The chemical problem at this site was to cover an oily patch spread over helix, strand and loop while accommodating the charged side chains and exposed backbone around it. The target was an AgmX/PglI C-terminal domain-containing protein from Marinobacter, possibly a single domain of it, and the binder was a nanobody. All structures were computed, and binding changes reflect a prediction model's rating of each interface, not measurements.

Target sequence: MQPALRGSITPELVIEKNGTVSRCSIAESTLNEPKLEARICNRLRLVNFGAVSGVTQTVIRYPIELLPG

Starting nanobody, numbered sequentially rather than by an antibody scheme: QVQLVESGGGSVQAGGSLRLSCAASGYTRSIVRVGWFRQAPGKEREGVAALYTGDGNTYYADSVKGRFTVSLDNAKNTVYLQMNSLKPEDTALYYCAALSLALDSDGNLISNTYWGQGTQVTVSA

The predicted pose of the binder on its target:
């Protein structure tokens, strides 16, 4: 196992009108752990952002940080 | 982890205005999106507005565009929904929801959606 992880990972997500994630790629990462980065994208595809009626598609980038503690 | 408390609901006549508040506490750095949802009796819950905390972009349902505005006060960790030109069909229980994304110490993704208890908005003709 690699040393304890610190930092953040910034995915780019394409979110469909029903709130599901249709695409995920890693835009930036301070983790430098490619297998972990791929696993995070696979898990992000399971997140539902919730639909807003009339919104078609959203592209976001958001840094996800390690929890304190 | 994250707690949400809505306030600001009430009764108004059509054409009136209300401002709802969604105060967040706990580990709010992890919140990536706050949404406002509503549910009227006998209807499915619908999303009416959303704000993404990273870029501040906002999105609205067609039924409320031009009348509702969502905003964020970072200093107070509070998201607002300004509702203008209210119509009887806006009558519903309004909820805020926050989507939280973070990594645990092992690098696993933790995702949670936190909901407030809801605040009633009633618009009379």
């Amino acid at each position: 196992m690699q040393p304890a992880l610190r930092g953040s990972i910034t995915p780019e997500l394409v979110i469909e009108k029903n709130g599901t994630v249709s695409r995920c790629s890693i835009a930036e990462s301070t983790l430098n752990e490619p297998k972990l980065e791929a696993r995070i994208c696979n898990r992000l595809r399971l997140v539902n952002f919730g639909a807003v009626s009339g919104v078609t598609q959203t592209v976001i980038r958001y840094p996800i940080e390690l929890l304190p503690g | 982890q994250v707690q949400l408390v809505e306030s600001g609901g009430g009764s108004v006549q059509a054409g009136g205005s209300l401002r709802l508040s969604c105060a967040a506490s706990g580990y709010t750095r992890s919140i990536v999106r706050v949404g406002w949802f509503r549910q009227a009796p006998g209807k499915e819950r619908e999303g009416v507005a959303a704000l993404y905390t990273g870029d501040g972009n906002t999105y609205y349902a067609d039924s409320v565009k031009g009348r509702f505005t969502v905003s964020l006060d970072n200093a107070k960790n509070t998201v607002y929904l300004q509702m203008n030109s209210l119509k009887p069909e806006d009558t519903a229980l309004y909820y805020c929801a926050a989507l939280s994304l973070a990594l645990d110490s092992d690098g696993n993704l933790i995702s949670n959606t936190y909901w407030g208890q809801g605040t009633q908005v009633t618009v009379s003709a």

All mutations were in the binder, whose CDR1 spanned positions such as 27–33, with CDR2 in the 50s and CDR3 contacting the target from position 99 onward. Each variant was compared with the parent sequence, the best design up to that point.

The first variant combined Y to F at position 59 with L to Y at position 101, and predicted binding was reduced. Binder Y59 had rested on target V55 and T58, and binder L101 on target L44, V47 and I64. No reliable pose emerged, so the lost hydroxyl and the added aromatic bulk could not be judged separately.

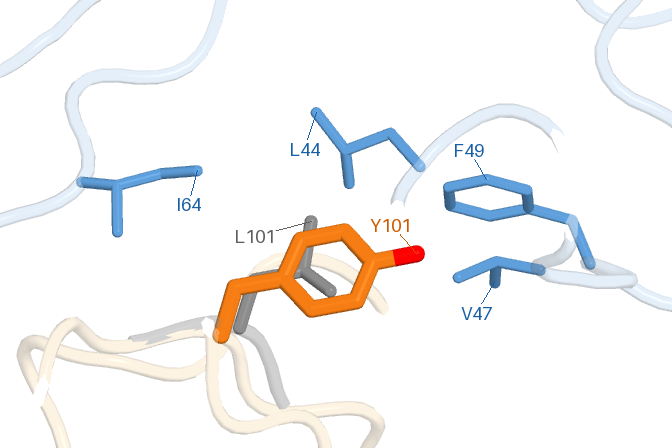
L to Y at position 101 near target L44, V47, F49 and I64, with the old side chain gray, the new one orange and target residues blue. These views use one predicted model apiece and draw its polar contacts as dashes; the discussion ignores those that don't recur across predictions.

With N to W at position 108 and S to L at position 111, predicted binding was essentially unchanged. The tryptophan replaced a hydrogen bond to target R39 with packing against it, and the leucine turned a marginal contact with target V47 into a fuller one. Binder L99 and L103 lost some contacts, possibly offsetting the gains, and the parent sequence was kept.

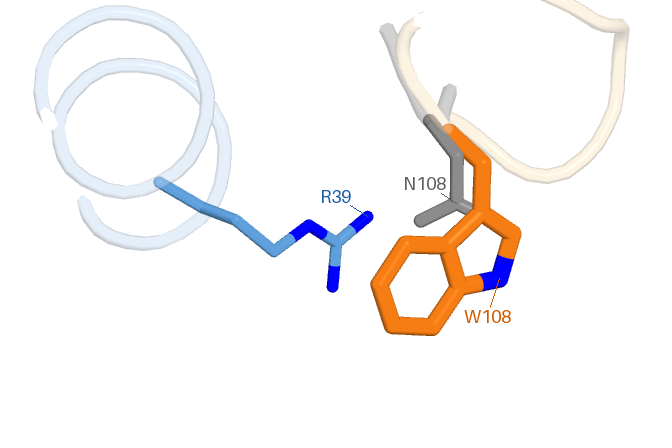
N to W at position 108 beside target R39.

Pairing Y to F at position 52 with L to S at position 101 was computed to be unfavorable. Binder Y52 had lain against target I15, F49 and I60. Serine would offer the nonpolar neighbors of position 101 little to pack against, but the model could not place this variant confidently, and neither mutation was isolated.

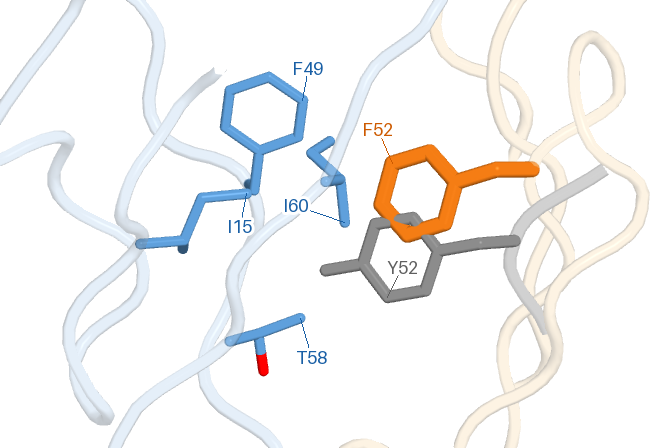
Y to F at position 52 with target I15, F49, T58 and I60.

A to R at position 102 was predicted to weaken binding. Arginine touched target L67 as alanine had, but binder L99, L101 and L103 each lost a contact, despite a new hydrogen bond from binder D106 to target R39. The long side chain may have unsettled the surrounding loop.

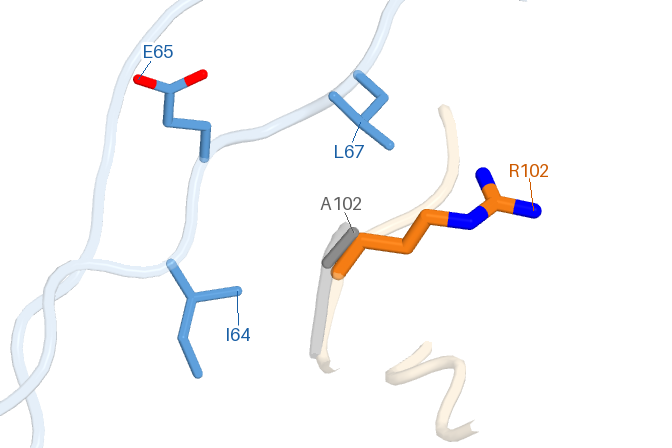
A to R at position 102 near target I64, E65 and L67.

The predicted effect of L to F at position 103 with S to D at position 105 was negative. Binder L103 had nestled among target I40, I64, E65 and L66, its backbone hydrogen-bonded to target E65 and L67, whereas S105 only grazed the target. The ring may have fitted poorly, although no dependable pose was obtained.

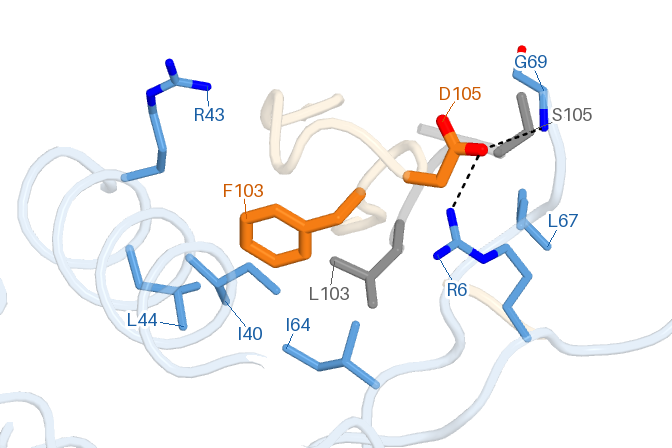
L to F at position 103 and S to D at position 105, with target R6, I40, R43, L44, I64, L67 and G69.

L to V at position 103 alone was inferior by the score. Its placement was also uncertain. Being one carbon smaller, valine plausibly underfilled the space between target I40, I64 and L66.

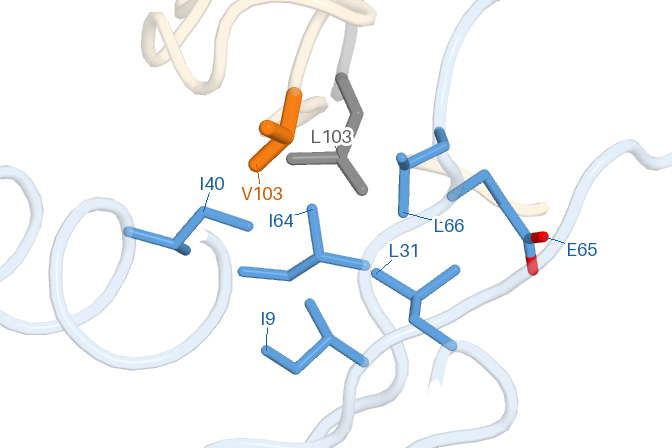
L to V at position 103 amid target I9, L31, I40, I64, E65 and L66.

Combining L to F at position 103 with L to Q at position 109 reduced predicted binding. Binder L109 had covered target R43, L44 and I64, a largely hydrocarbon surface where an amide would be costly to bury. Without a trustworthy pose, either mutation could have been responsible.

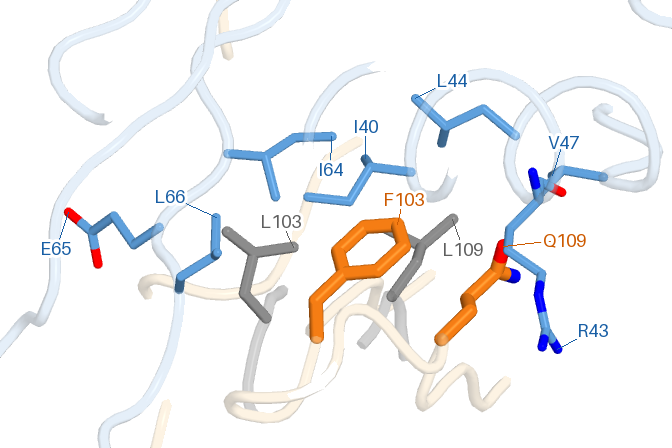
L to F at position 103 and L to Q at position 109, near target I40, R43, L44, V47 and I64–L66.

L to N at position 103 with N to E at position 108 was computed to be strongly unfavorable. Glutamate could in principle pair with target R39, the partner of binder N108, but asparagine put a polar group where leucine had met nonpolar side chains. That mismatch was a likely but unproven cause, as the pose was unresolved.

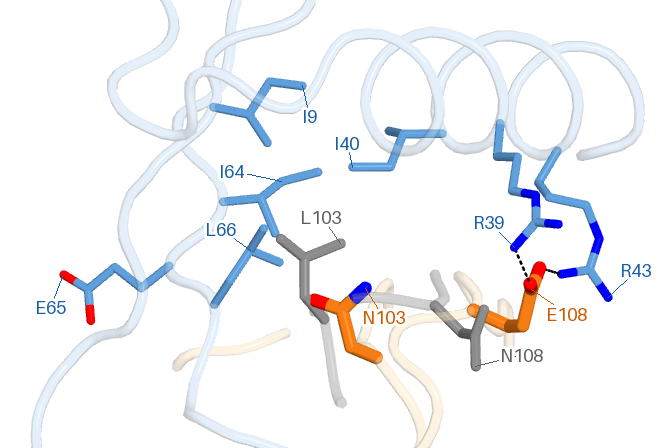
L to N at position 103 and N to E at position 108, with target I9, R39, I40, R43 and I64–L66.

L to R at position 101 greatly reduced predicted binding. The model found no convincing arrangement, presumably because target L44, V47 and I64 offered nothing to compensate a buried charge. All three replacements of this leucine had altered its shape and added polarity.

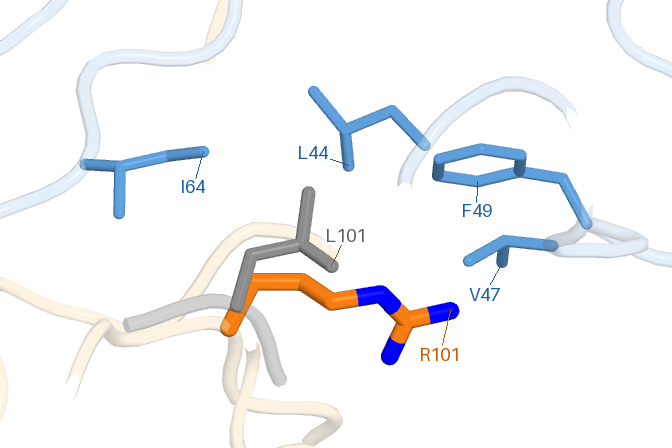
L to R at position 101 facing target L44, V47, F49 and I64.

A to P at position 102 with S to G at position 105 had a negative predicted effect. Alanine's contact with target L67 could not be followed in the uncertain model. Proline restricts a backbone and glycine loosens it, so either might have disturbed the hydrogen bonds of binder L103 between them.

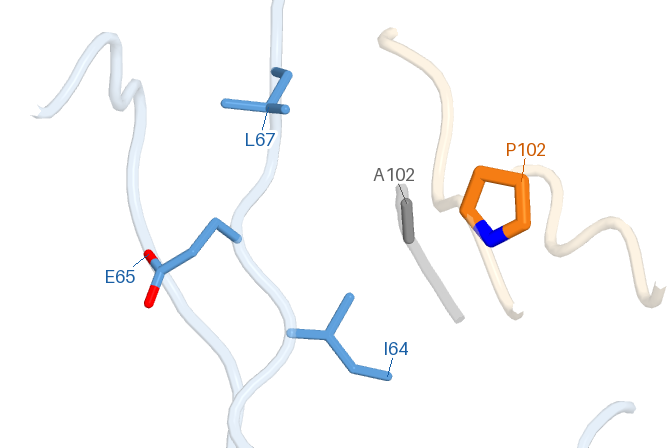
A to P at position 102 near target I64, E65 and L67.

L to I at position 103 improved predicted binding. Isoleucine kept both backbone bonds and the contacts with target I40, I64 and L66, while giving up packing on target E65 and reaching target I9. The backbones of binder D106 and G107 now bonded to target R39 in place of binder N108, and binder Y27 bonded to target E65. Branching nearer the backbone apparently suited this pocket, provided leucine's volume was retained. This variant became the parent sequence.

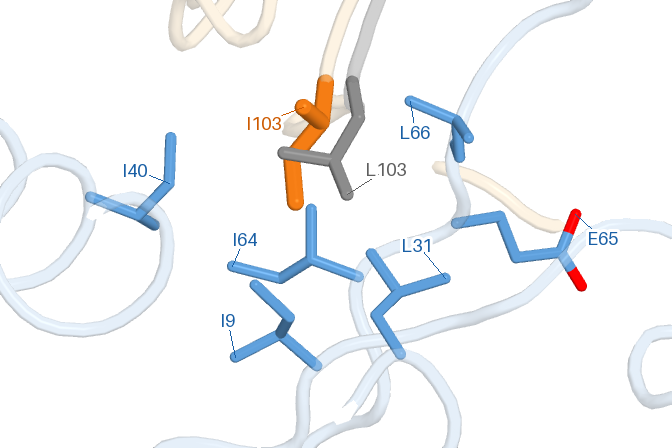
L to I at position 103 amid target I9, L31, I40, I64, E65 and L66.

A to L at position 102 with I to V at position 103 was predicted to weaken binding. Leucine left target L67 and merely brushed target I64 and E65. Valine preserved the backbone bonds but no longer reached target I9 or I64, consistent with underfilling, though both mutations may have contributed.

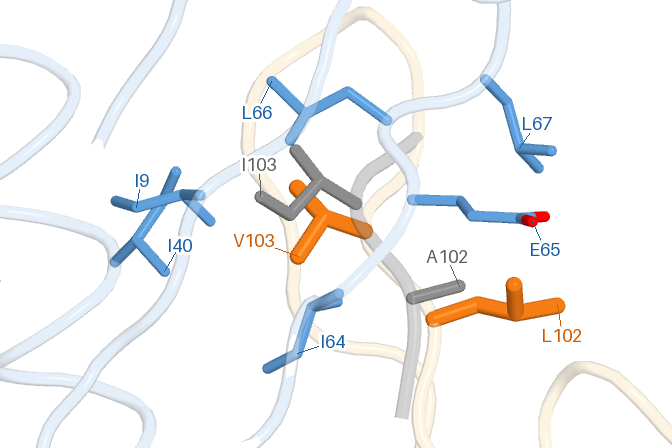
A to L at position 102 and I to V at position 103, with target I9, I40 and I64–L67.

The variant with S to P at position 105 and G to K at position 107 was superior by the score. Proline settled against target L67 and G69, which serine had scarcely reached. Lysine kept glycine's backbone bond to target R39, laid its chain on target L36 and formed a salt bridge with target E33, while binder D106 lost its bond to target R39. Both mutations added plausible contacts, and they were carried forward together.

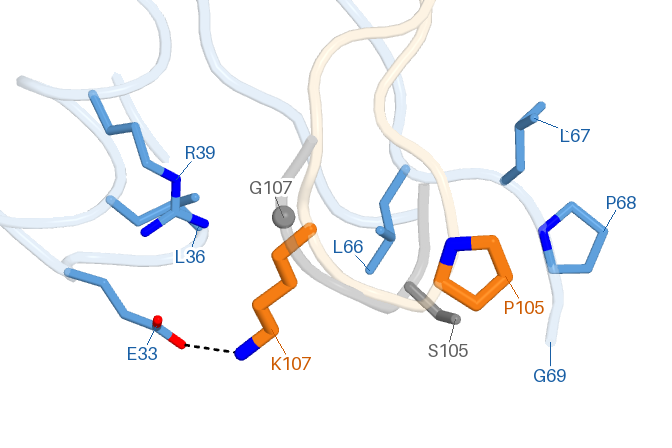
S to P at position 105 and G to K at position 107, with target E33, L36, R39 and L66–G69.

A to D at position 102 had a strongly negative predicted effect. No credible pose remained. A carboxylate would be poorly solvated against target L67, alanine's partner, and might also be repelled by target E65.

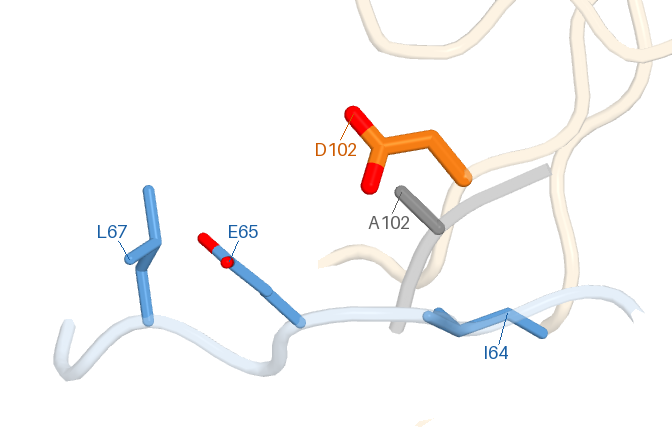
A to D at position 102 near target I64, E65 and L67.

I to Q at position 31 with I to Y at position 110 left predicted binding about unchanged. Position 31 lost its backbone bond to target Y62, and position 110 lost its faint contact with target L67. New bonds from the binder framework to target S53 may have balanced losses at binder Y27 and L101. The variant was not adopted.

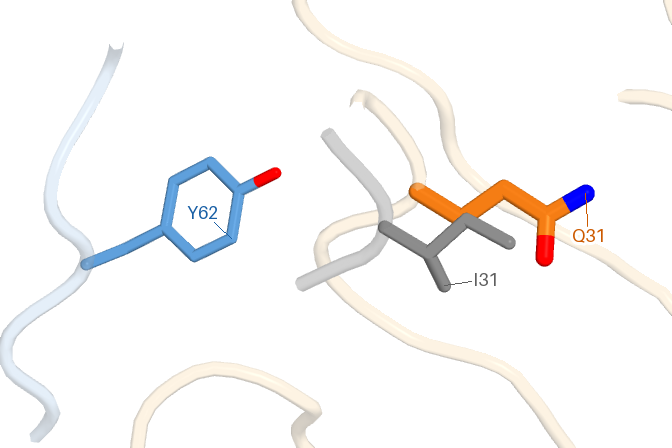
I to Q at position 31 beside target Y62.

L to M at position 99 was computed to be roughly neutral. Methionine retained the contact with target F49 but not with V47, suggesting some latitude for a flexible nonpolar side chain. Leucine was kept.

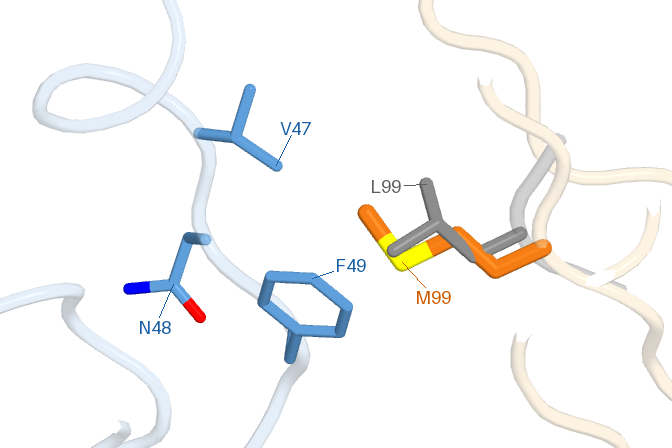
L to M at position 99 with target V47, N48 and F49.

L to Y at position 109 with S to R at position 111 sharply reduced predicted binding. The binder shifted, and tyrosine left leucine's seat on target I40, R43 and L44 for target L46 and V47. Tyrosine and arginine bonded to the backbones of target L46 and N48, respectively, but CDR1 contacts with target Y62, E65 and L67 were lost. The new bonds apparently did not repay the displacement.

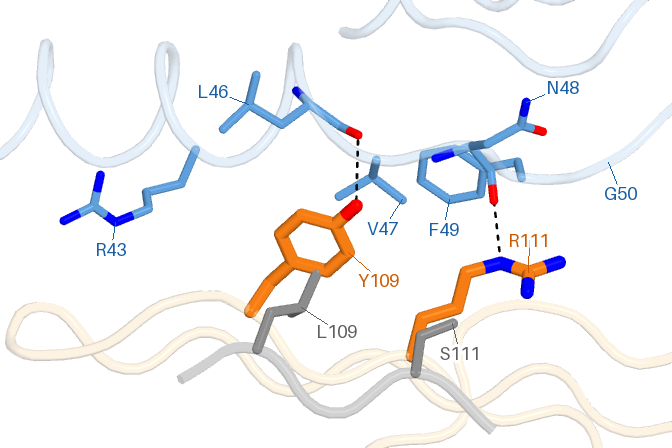
L to Y at position 109 and S to R at position 111, with the old binder laid onto the new pose near target R43 and L46–G50.

I to Y at position 31 with R to K at position 33 was predicted to strengthen binding. Tyrosine made only glancing contact with target Y62, losing isoleucine's backbone bond. Lysine kept arginine's bonds to the backbone of target F49 and G50 but stopped packing on F49, which binder V32 now contacted. Binder R29 gained packing on target L67 and binder E46 a bond to target S53, while other CDR1 contacts were lost. These exchanges did not clearly explain the gain. Both mutations entered the parent sequence.

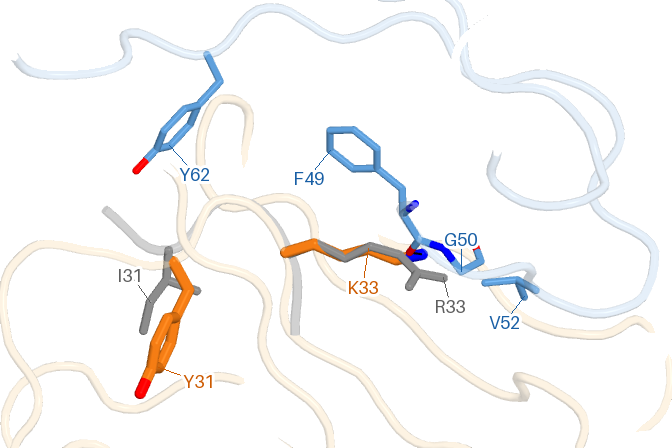
R to K at position 33 and I to Y at position 31, with target F49, G50, V52 and Y62.

G to T at position 54 was computed to be unfavorable. Threonine pressed on target Y62, which glycine had hardly met, but binder framework residues E46, G47 and A61 lost contacts with target S53. The added bulk may have tilted the binder, and glycine was retained.

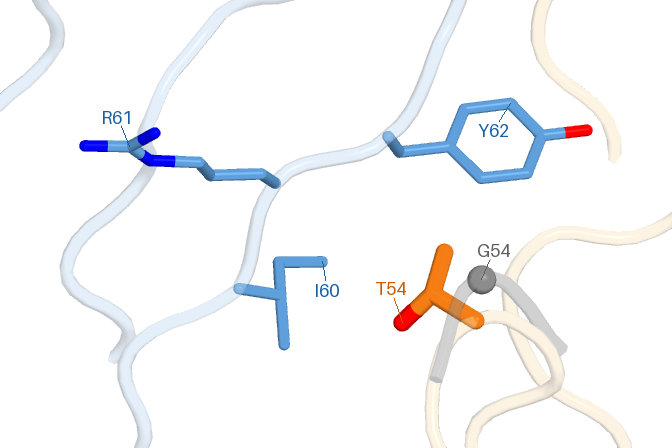
G to T at position 54 near target I60, R61 and Y62.

The best design carried Y31, K33, I103, P105 and K107. It was far superior to the starting nanobody by the score, and its interface was predicted with confidence.

Final sequence: QVQLVESGGGSVQAGGSLRLSCAASGYTRSYVKVGWFRQAPGKEREGVAALYTGDGNTYYADSVKGRFTVSLDNAKNTVYLQMNSLKPEDTALYYCAALSLAIDPDKNLISNTYWGQGTQVTVSA

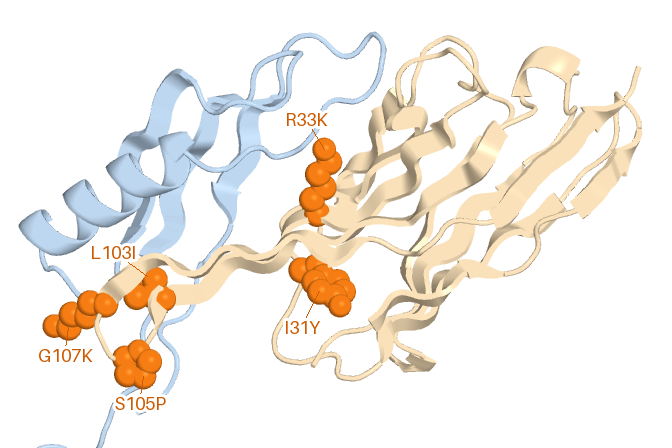
The final complex, with the target pale blue, the binder pale orange and side chains that differ from the start as orange spheres.

For this target, the predictions favor a nonpolar CDR3 core. Its center is binder I103, packed among target I9, I40, I64 and L66, with its backbone bonded to target E65 and L67. Around it they favor leucines at binder positions 101 and 109 over target L44 and I64, alanine at 102, and leucine or methionine at 99 against target F49. At the rim they favor two binder pairs, each tested only jointly: P105 with K107, reaching target L67 and E33, and Y31 with K33, whose amine bonds to the backbone of target F49 and G50. Binder Y52 and Y59 cover the target strand at T58, and G54 appears to leave room for framework contacts with target S53. The predictions disfavor charge at binder positions 101 and 102, valine at 103, polar or aromatic replacements of the core residues in the combinations tried, and new contacts that cost the binder its existing seat.